The surface this binder covers on the bacterial nitrogen regulatory protein P-II is an exposed β-strand edge, flanked by a helix and several loops.

Target sequence: MLTHSFKLVTIIAEPVLEPRITTELRRLGATGFTVVEGRGQGSRALHAAEIPGINVRIETIVPPEVADRIVEYISKQYFADYEVIAYLSDVQVVRGEKYRRAP

Starting sequence of the 91-residue minibinder: MTSEEFKEKMEALKEELEEIIEEKGLNADVTVEEEPNGVASVSGAIFDPDDDTDDPDNALANVTFIFPRSDFDAYADLIVARLEAEAEALQ

In silico complex, binder last:
Amino acid sequence: MLTHSFKLVTIIAEPVLEPRITTELRRLGATGFTVVEGRGQGSRALHAAEIPGINVRIETIVPPEVADRIVEYISKQYFADYEVIAYLSDVQVVRGEKYRRAP
Amino acid sequence: MTSEEFKEKMEALKEELEEIIEEKGLNADVTVEEEPNGVASVSGAIFDPDDDTDDPDNALANVTFIFPRSDFDAYADLIVARLEAEAEALQ
């Protein structure tokens, strides 16, 4: 059975950024996302020596071209001034139409 | 951090990631890059132990991390943990 390739985009960012990021994800073409709030333990405590941090993990499954736009947005808007990382994982989905925005 | 220090840290991370994946009985192709705009990337592709890592279509998993190079120390442990989890999921 053929499946379509998608990207799982994971963004770990300061909680203050969540509303801005999730709004822009929808504008860039994401049809949905999940948000998990977490506290860094051990290796995830980005500012443990300065300020212990609570981070949000935002996950969305999108076509590769949307993933590229998301990464460009994150890097251009936030890398200079905020704690943020993005990573992309290849995923295969059977019902891919629910992850594409209809025209 | 200097460009030389960053290159050394990225090469050490690449070696650590390859060792972790290989310890699980898989094969790895890890690529590390520094872009001119101060952006770093790490890509880890995981293969069956017998597959040719020159063909990316053979990869069982591929994860690409993108982050400010100045924040390398903040993210290195996350990158290791994430790729280790990907390798564990493939066993």
């Amino acid at each position: 059975m053929l499946t379509h390739s998608f990207k799982l985009v994971t963004i770990i960012a300061e909680p203050v950024l969540e509303p801005r990021i999730t709004t822009e994800l929808r504008r860039l073409g994401a049809t949905g996302f999940t948000v998990v709030e977490g506290r860094g333990q051990g290796s995830r405590a980005l500012h443990a020596a300065e300020i212990p941090g609570i981070n949000v993990r935002i996950e969305t499954i999108v076509p590769p071209e949307v993933a590229d736009r998301i990464v460009e947005y994150i890097s251009k808007q936030y890398f200079a001034d905020y704690e943020v990382i993005a990573y992309l994982s290849d995923v295969q989905v059977v019902r891919g139409e629910k992850y594409r925005r209809a025209p | 951090m200097t460009s030389e220090e960053f290159k050394e840290k990225m090469e050490a991370l690449k070696e650590e990631l390859e060792e972790i994946i290989e310890e699980k009985g898989l094969n790895a192709d890890v690529t590390v890059e520094e872009e001119p705009n101060g952006v770093a990337s790490v890509s880890g592709a995981i293969f069956d132990p017998d597959d040719d890592t020159d063909d990316p279509d053979n990869a069982l998993a591929n994860v690409t991390f993108i982050f400010p190079r100045s924040d390398f120390d903040a993210y290195a442990d996350l990158i290791v943990a994430r790729l280790e989890a990907e390798a564990e999921a493939l066993q």

All structures and binding changes described here are computational predictions, not experimental observations.

The binder's third strand runs along that edge, with Asn62, Thr64 and Ile66 forming backbone hydrogen bonds to target Asp90, Leu88 and Ala86, respectively. Side chains from this strand and the binder's second helix cover target Ile85 and Tyr87, while binder Val39, Ile66 and Pro68 gather around target Phe79. Each variant is made from, and compared with, the best design so far, called the template.

The first edit, E86Y in the second helix, gives a much poorer predicted binder. Binder Glu86 only grazes target Ser89, and with tyrosine in its place the binder has no reliable position on the target. So faint an original contact does not explain so large a loss.

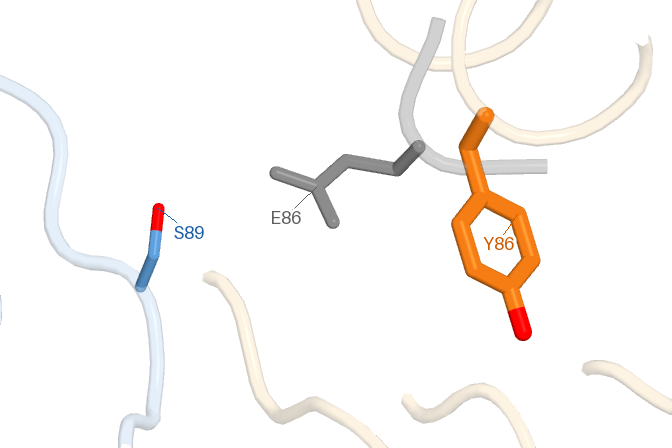
E86Y laid onto the template's pose, with the old side chain in gray, the new one in orange and target Ser89 in blue. The close-ups each come from a single predicted structure, whose polar contacts are dashed; the text follows the consensus of the predictions, so the two can differ.

A74K, in the same helix, makes a better predicted binder. Binder Ala74 has no consistent contact with the target, whereas lysine reaches target Glu83, lies against it and forms a salt bridge. Pairing these opposite charges is the likely source of the gain, although binder Ile66 also picks up target Leu88. This variant becomes the template.

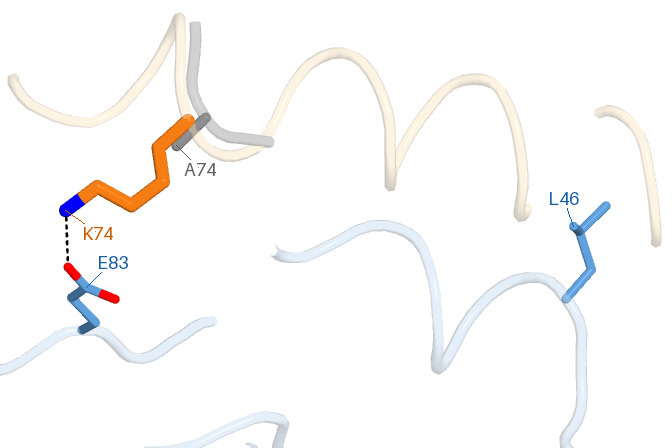
The A74K edit, with target Leu46 and Glu83.

With Y75V, one residue along, the design is a far poorer predicted binder. Binder Tyr75 rests against target Ile51, Val84 and Ile85 and hydrogen-bonds to the Val84 backbone. Valine, short and without a hydroxyl, keeps only Ile85. Binder Phe67 and Leu78 lose contacts too, suggesting that the tyrosine helps seat its neighbors.

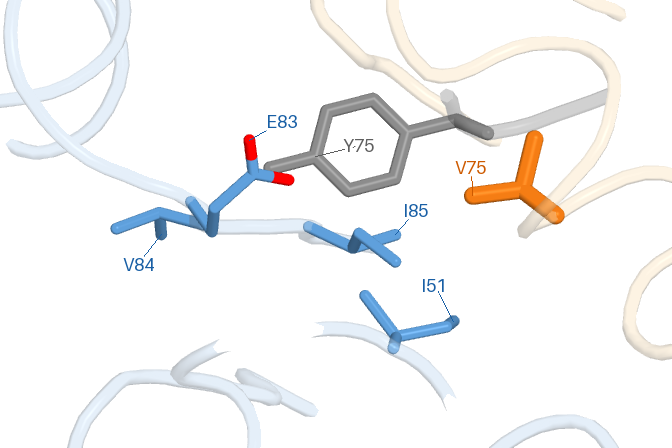
Y75V among target Ile51, Glu83, Val84 and Ile85.

The L78K variant, altered a turn further along the helix, is a much poorer predicted binder. Binder Leu78 sits against target Glu50, Ile51 and Ile85, and with lysine no dependable binding arrangement emerges. Burying a charge beside the isoleucines probably costs more than the nearby glutamate can repay.

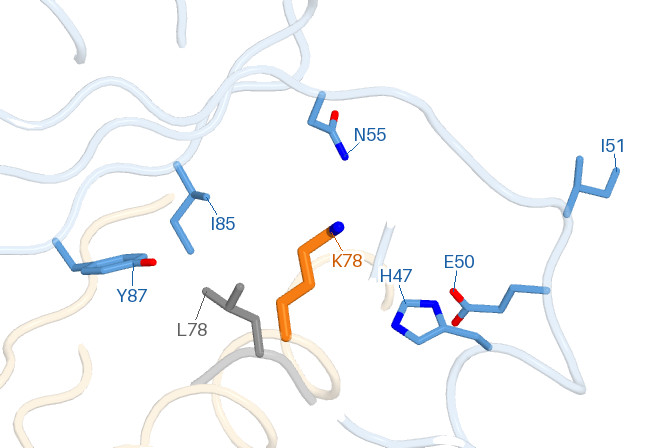
L78K, with target residues including Glu50, Ile51, Ile85 and Tyr87.

On the third strand, F67Y yields a poorer predicted binder. Either ring contacts target Ile85, but the adjacent binder Ile66 loses target Leu88. The added hydroxyl may be awkward to accommodate in these nonpolar surroundings, nudging the strand.

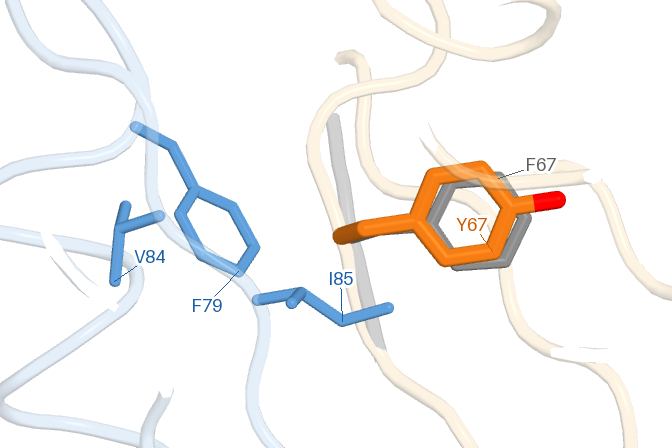
F67Y beside target Phe79, Val84 and Ile85.

A poorer predicted binder also results from F67V. Valine still reaches target Ile85, yet binder Ile66 loses target Leu88, and binder Tyr75 gives up both its packing and its hydrogen bond with target Val84. Together, the two edits suggest that this position suits a side chain that is both large and wholly nonpolar.

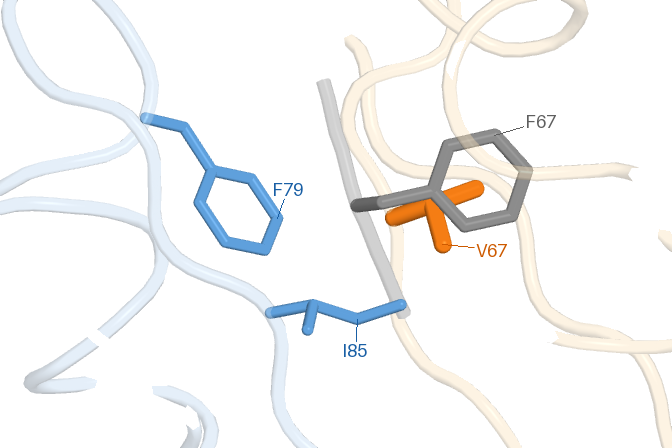
F67V beside target Phe79 and Ile85.

N62T, earlier in that strand, leaves predicted binding about the same. Threonine keeps the hydrogen bond that binder Asn62 makes with target Asp90, and binder Leu78 adds a contact with target Ile12. The bond joins backbone to backbone, which probably explains why the side chain can change. The template retains asparagine.

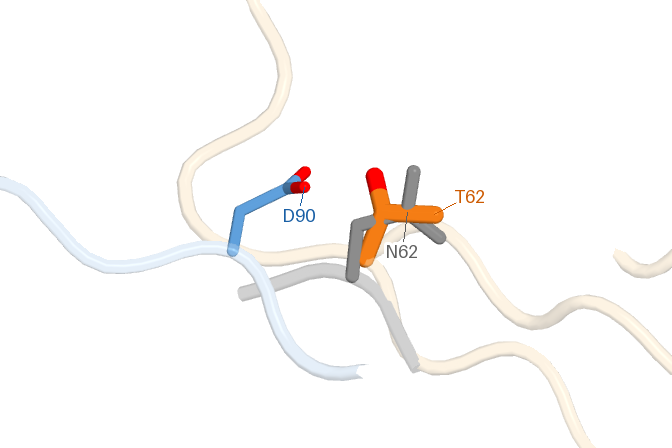
The N62T edit and target Asp90.

Back in the second helix, L78Q produces a far poorer predicted binder. Glutamine keeps leucine's contact with target Glu50 but loses Ile51 and Ile85, and a new hydrogen bond from binder Arg82 to target Tyr87 does not compensate. Since neutral glutamine fares badly as well as lysine, the trouble seems to be polarity in a hydrophobic site, and not charge alone.

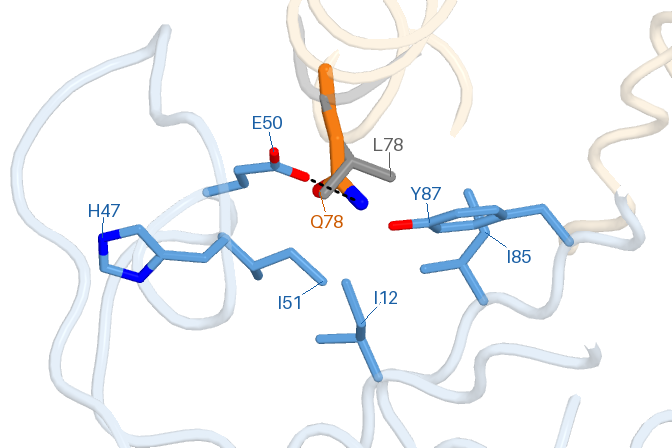
L78Q, with target residues including Glu50, Ile51, Ile85 and Tyr87.

F65D, in the middle of the third strand, makes the design a much poorer predicted binder. Binder Phe65 spans target Ile85 and Tyr87, while the aspartate variant cannot be placed on the target with confidence. The edit trades a broad nonpolar ring for a small charged group, which presumably would have to shed its water with no positive partner to meet.

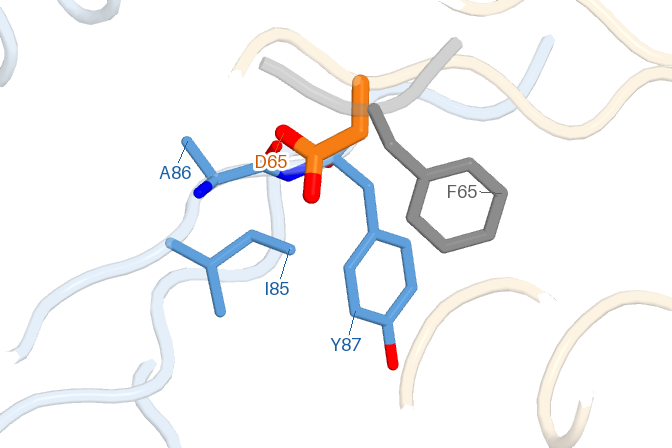
F65D laid onto the template's pose, with target Ile85, Ala86 and Tyr87.

The helix edit K74R gives a far poorer predicted binder. The salt bridge from binder Lys74 to target Glu83 disappears, and arginine merely brushes Glu83 and Ala49. The binder shifts: its Asn62 gains contacts with target Asp90, but its Phe67 leaves target Ile85 and its Tyr75 no longer rests on target Ile51 and Val84. Positive charge apparently is not enough, and the length and shape of the side chain may matter too.

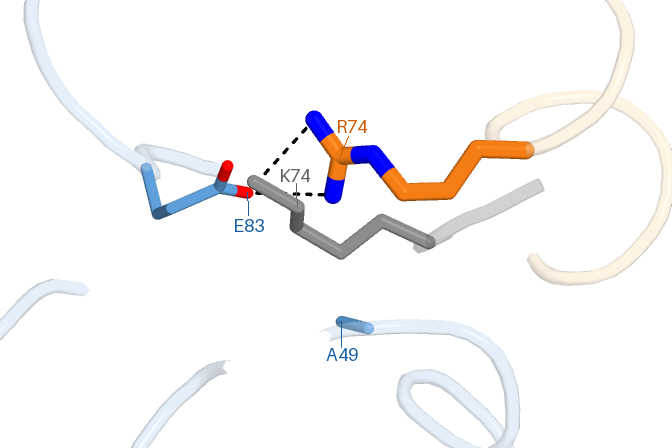
K74R near target Ala49 and Glu83.

With I79L, also in the second helix, the result is a much poorer predicted binder. Neither residue contacts the target consistently. Nearby, binder Tyr75 loses its packing against target Val84, and binder Leu78 exchanges target Ile51 for Ala49. The effect looks indirect, as though isoleucine's branching helps position the residues that meet the target.

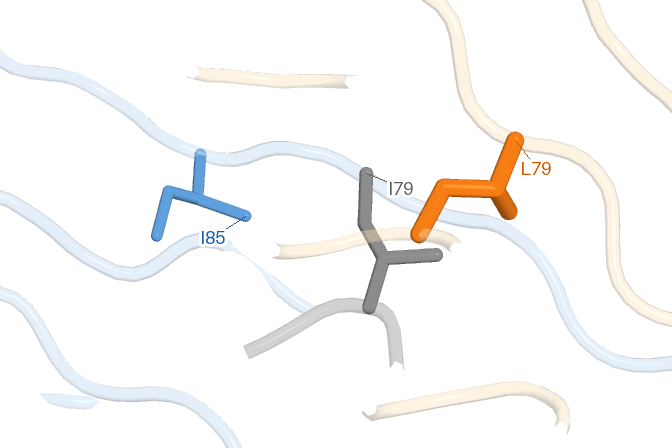
The I79L edit and target Ile85.

D77K reverses a charge on the same helix and makes a poorer predicted binder. Neither side chain has a lasting target contact. However, binder Lys74 no longer lies against target Glu83, binder Asp71 comes near that like-charged residue, and binder Ile66 loses target Leu88. The reversal may disturb the arrangement of charges around Glu83.

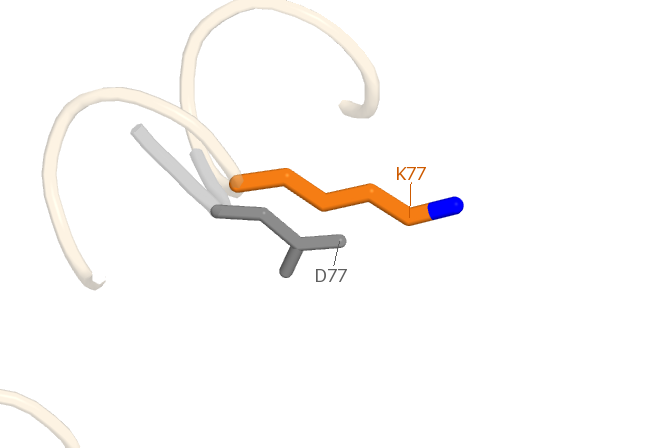
D77K, with no target residue close enough to be drawn.

Further along the helix, R82T gives a comparable predicted binder. Threonine lacks the hydrogen bond from binder Arg82 to target His47 but still leans on target Tyr87, while binder Leu78 trades target Glu50 for Ile12. That hydrogen bond seems to contribute little, as is common where water can substitute. The template is unchanged.

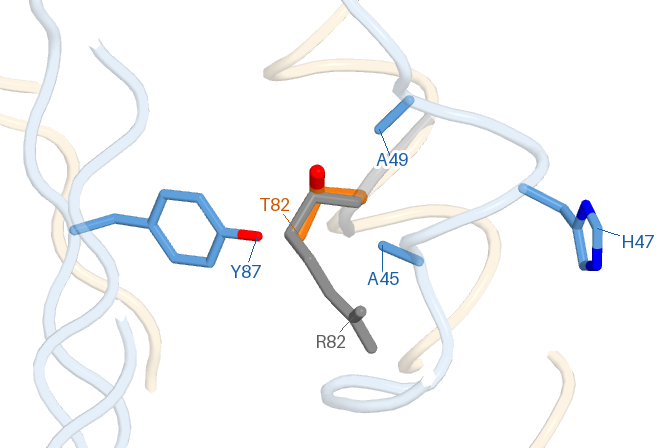
R82T among target Ala45, His47, Ala49 and Tyr87.

The L78F variant is a better predicted binder. Where leucine touches target Glu50, Ile51 and Ile85, phenylalanine touches Ile51 and Tyr87. Binder Ile79 now meets target Ile85, and binder Tyr75 shifts its packing from target Val84 to Ile54. Unlike lysine and glutamine, the ring keeps this site nonpolar, and its larger surface plausibly fills the space better than leucine does. Phe78 joins Lys74 in the template.

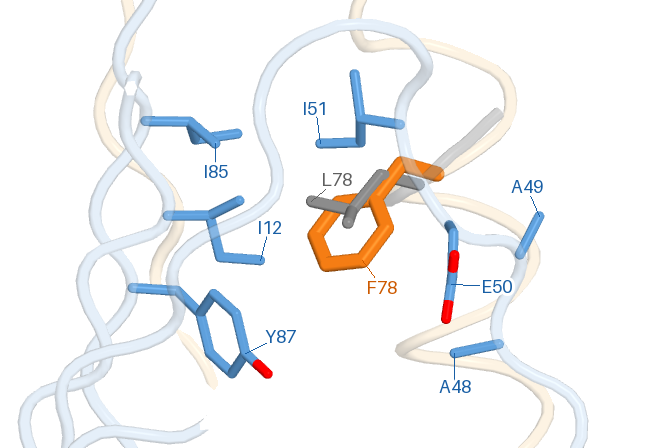
L78F, with target residues including Glu50, Ile51, Ile85 and Tyr87.

Late in the second helix, E86A yields a far poorer predicted binder. In this template neither glutamate nor alanine holds a target contact. Elsewhere, binder Asn62 swaps its backbone pairing with target Asp90 for another hydrogen bond, binder Ile66 and Lys74 lose packing against target Leu88 and Glu83, and binder Arg82 gains a hydrogen bond to target Tyr87. As tyrosine also fares badly here, Glu86 may support the binder's own structure or charge balance, but the contacts leave the cause open.

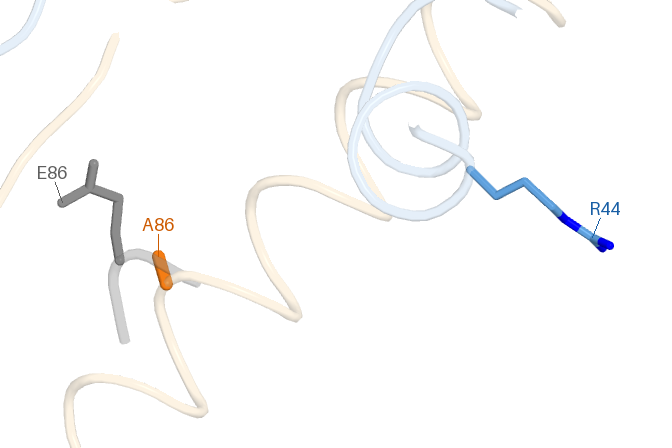
The E86A edit and target Arg44.

R82Y, a helical turn earlier, is neither a clearly better nor a clearly poorer predicted binder. Tyrosine, like arginine and threonine, contacts target Tyr87, which may be all this position needs. Binder Asn62 loses its backbone pairing, binder Ile66 and Tyr75 lose target Leu88 and Ile51, and binder Asp71 nears target Glu83, so such small rearrangements do not always signal a loss. The template keeps Arg82.

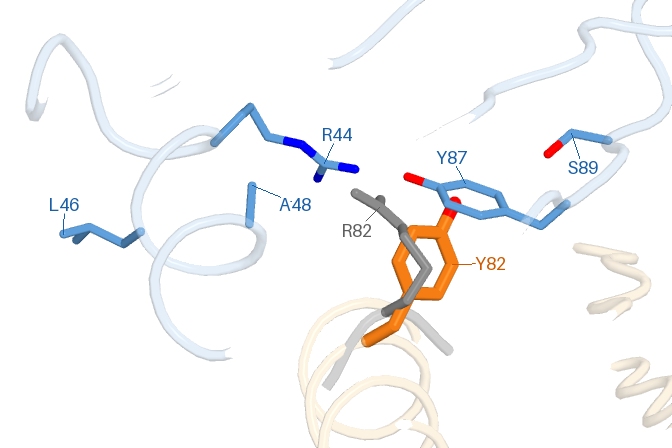
R82Y among target Arg44, Leu46, Ala48, Tyr87 and Ser89.

The best design carries A74K and L78F. It is a far better predicted binder than the starting design, and its interface is modelled with confidence.

Final sequence: MTSEEFKEKMEALKEELEEIIEEKGLNADVTVEEEPNGVASVSGAIFDPDDDTDDPDNALANVTFIFPRSDFDKYADFIVARLEAEAEALQ

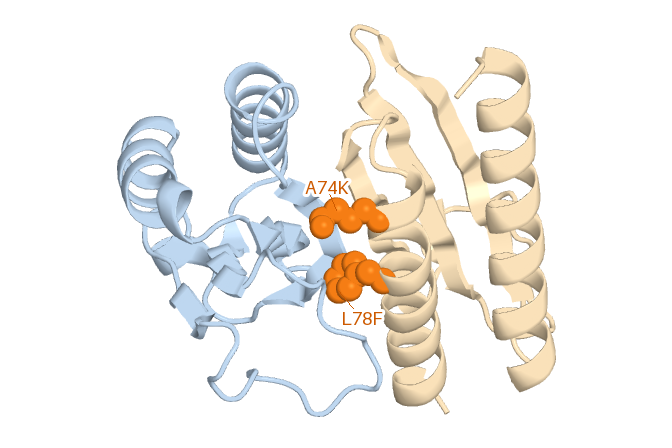
The final complex, with the target in pale blue, the binder in pale orange and the side chains introduced by A74K and L78F as orange spheres.

Against this target, the predictions favor a strand that pairs through the backbone of binder positions 62, 64 and 66, with nonpolar side chains around it. Binder Val63 and Phe65 cover target Tyr87, binder Phe67 covers target Ile85, and binder Val39, Ile66 and Pro68 surround target Phe79. On the binder's helix, they favor tyrosine at 75 for packing and a hydrogen bond to the target Val84 backbone, phenylalanine at 78 to span target Ile51 and Tyr87, and lysine at 74 to pair with target Glu83. Binder positions 62 and 82 tolerate the replacements tried.

The predictions disfavor polar or charged residues at binder position 78, aspartate at 65, shrinking the rings at 67 or 75, and adding a hydroxyl at 67. They also argue for keeping binder Asp77, Ile79 and Glu86 despite their limited contact with the target, and against assuming that a conservative edit, such as lysine to arginine or isoleucine to leucine, is harmless.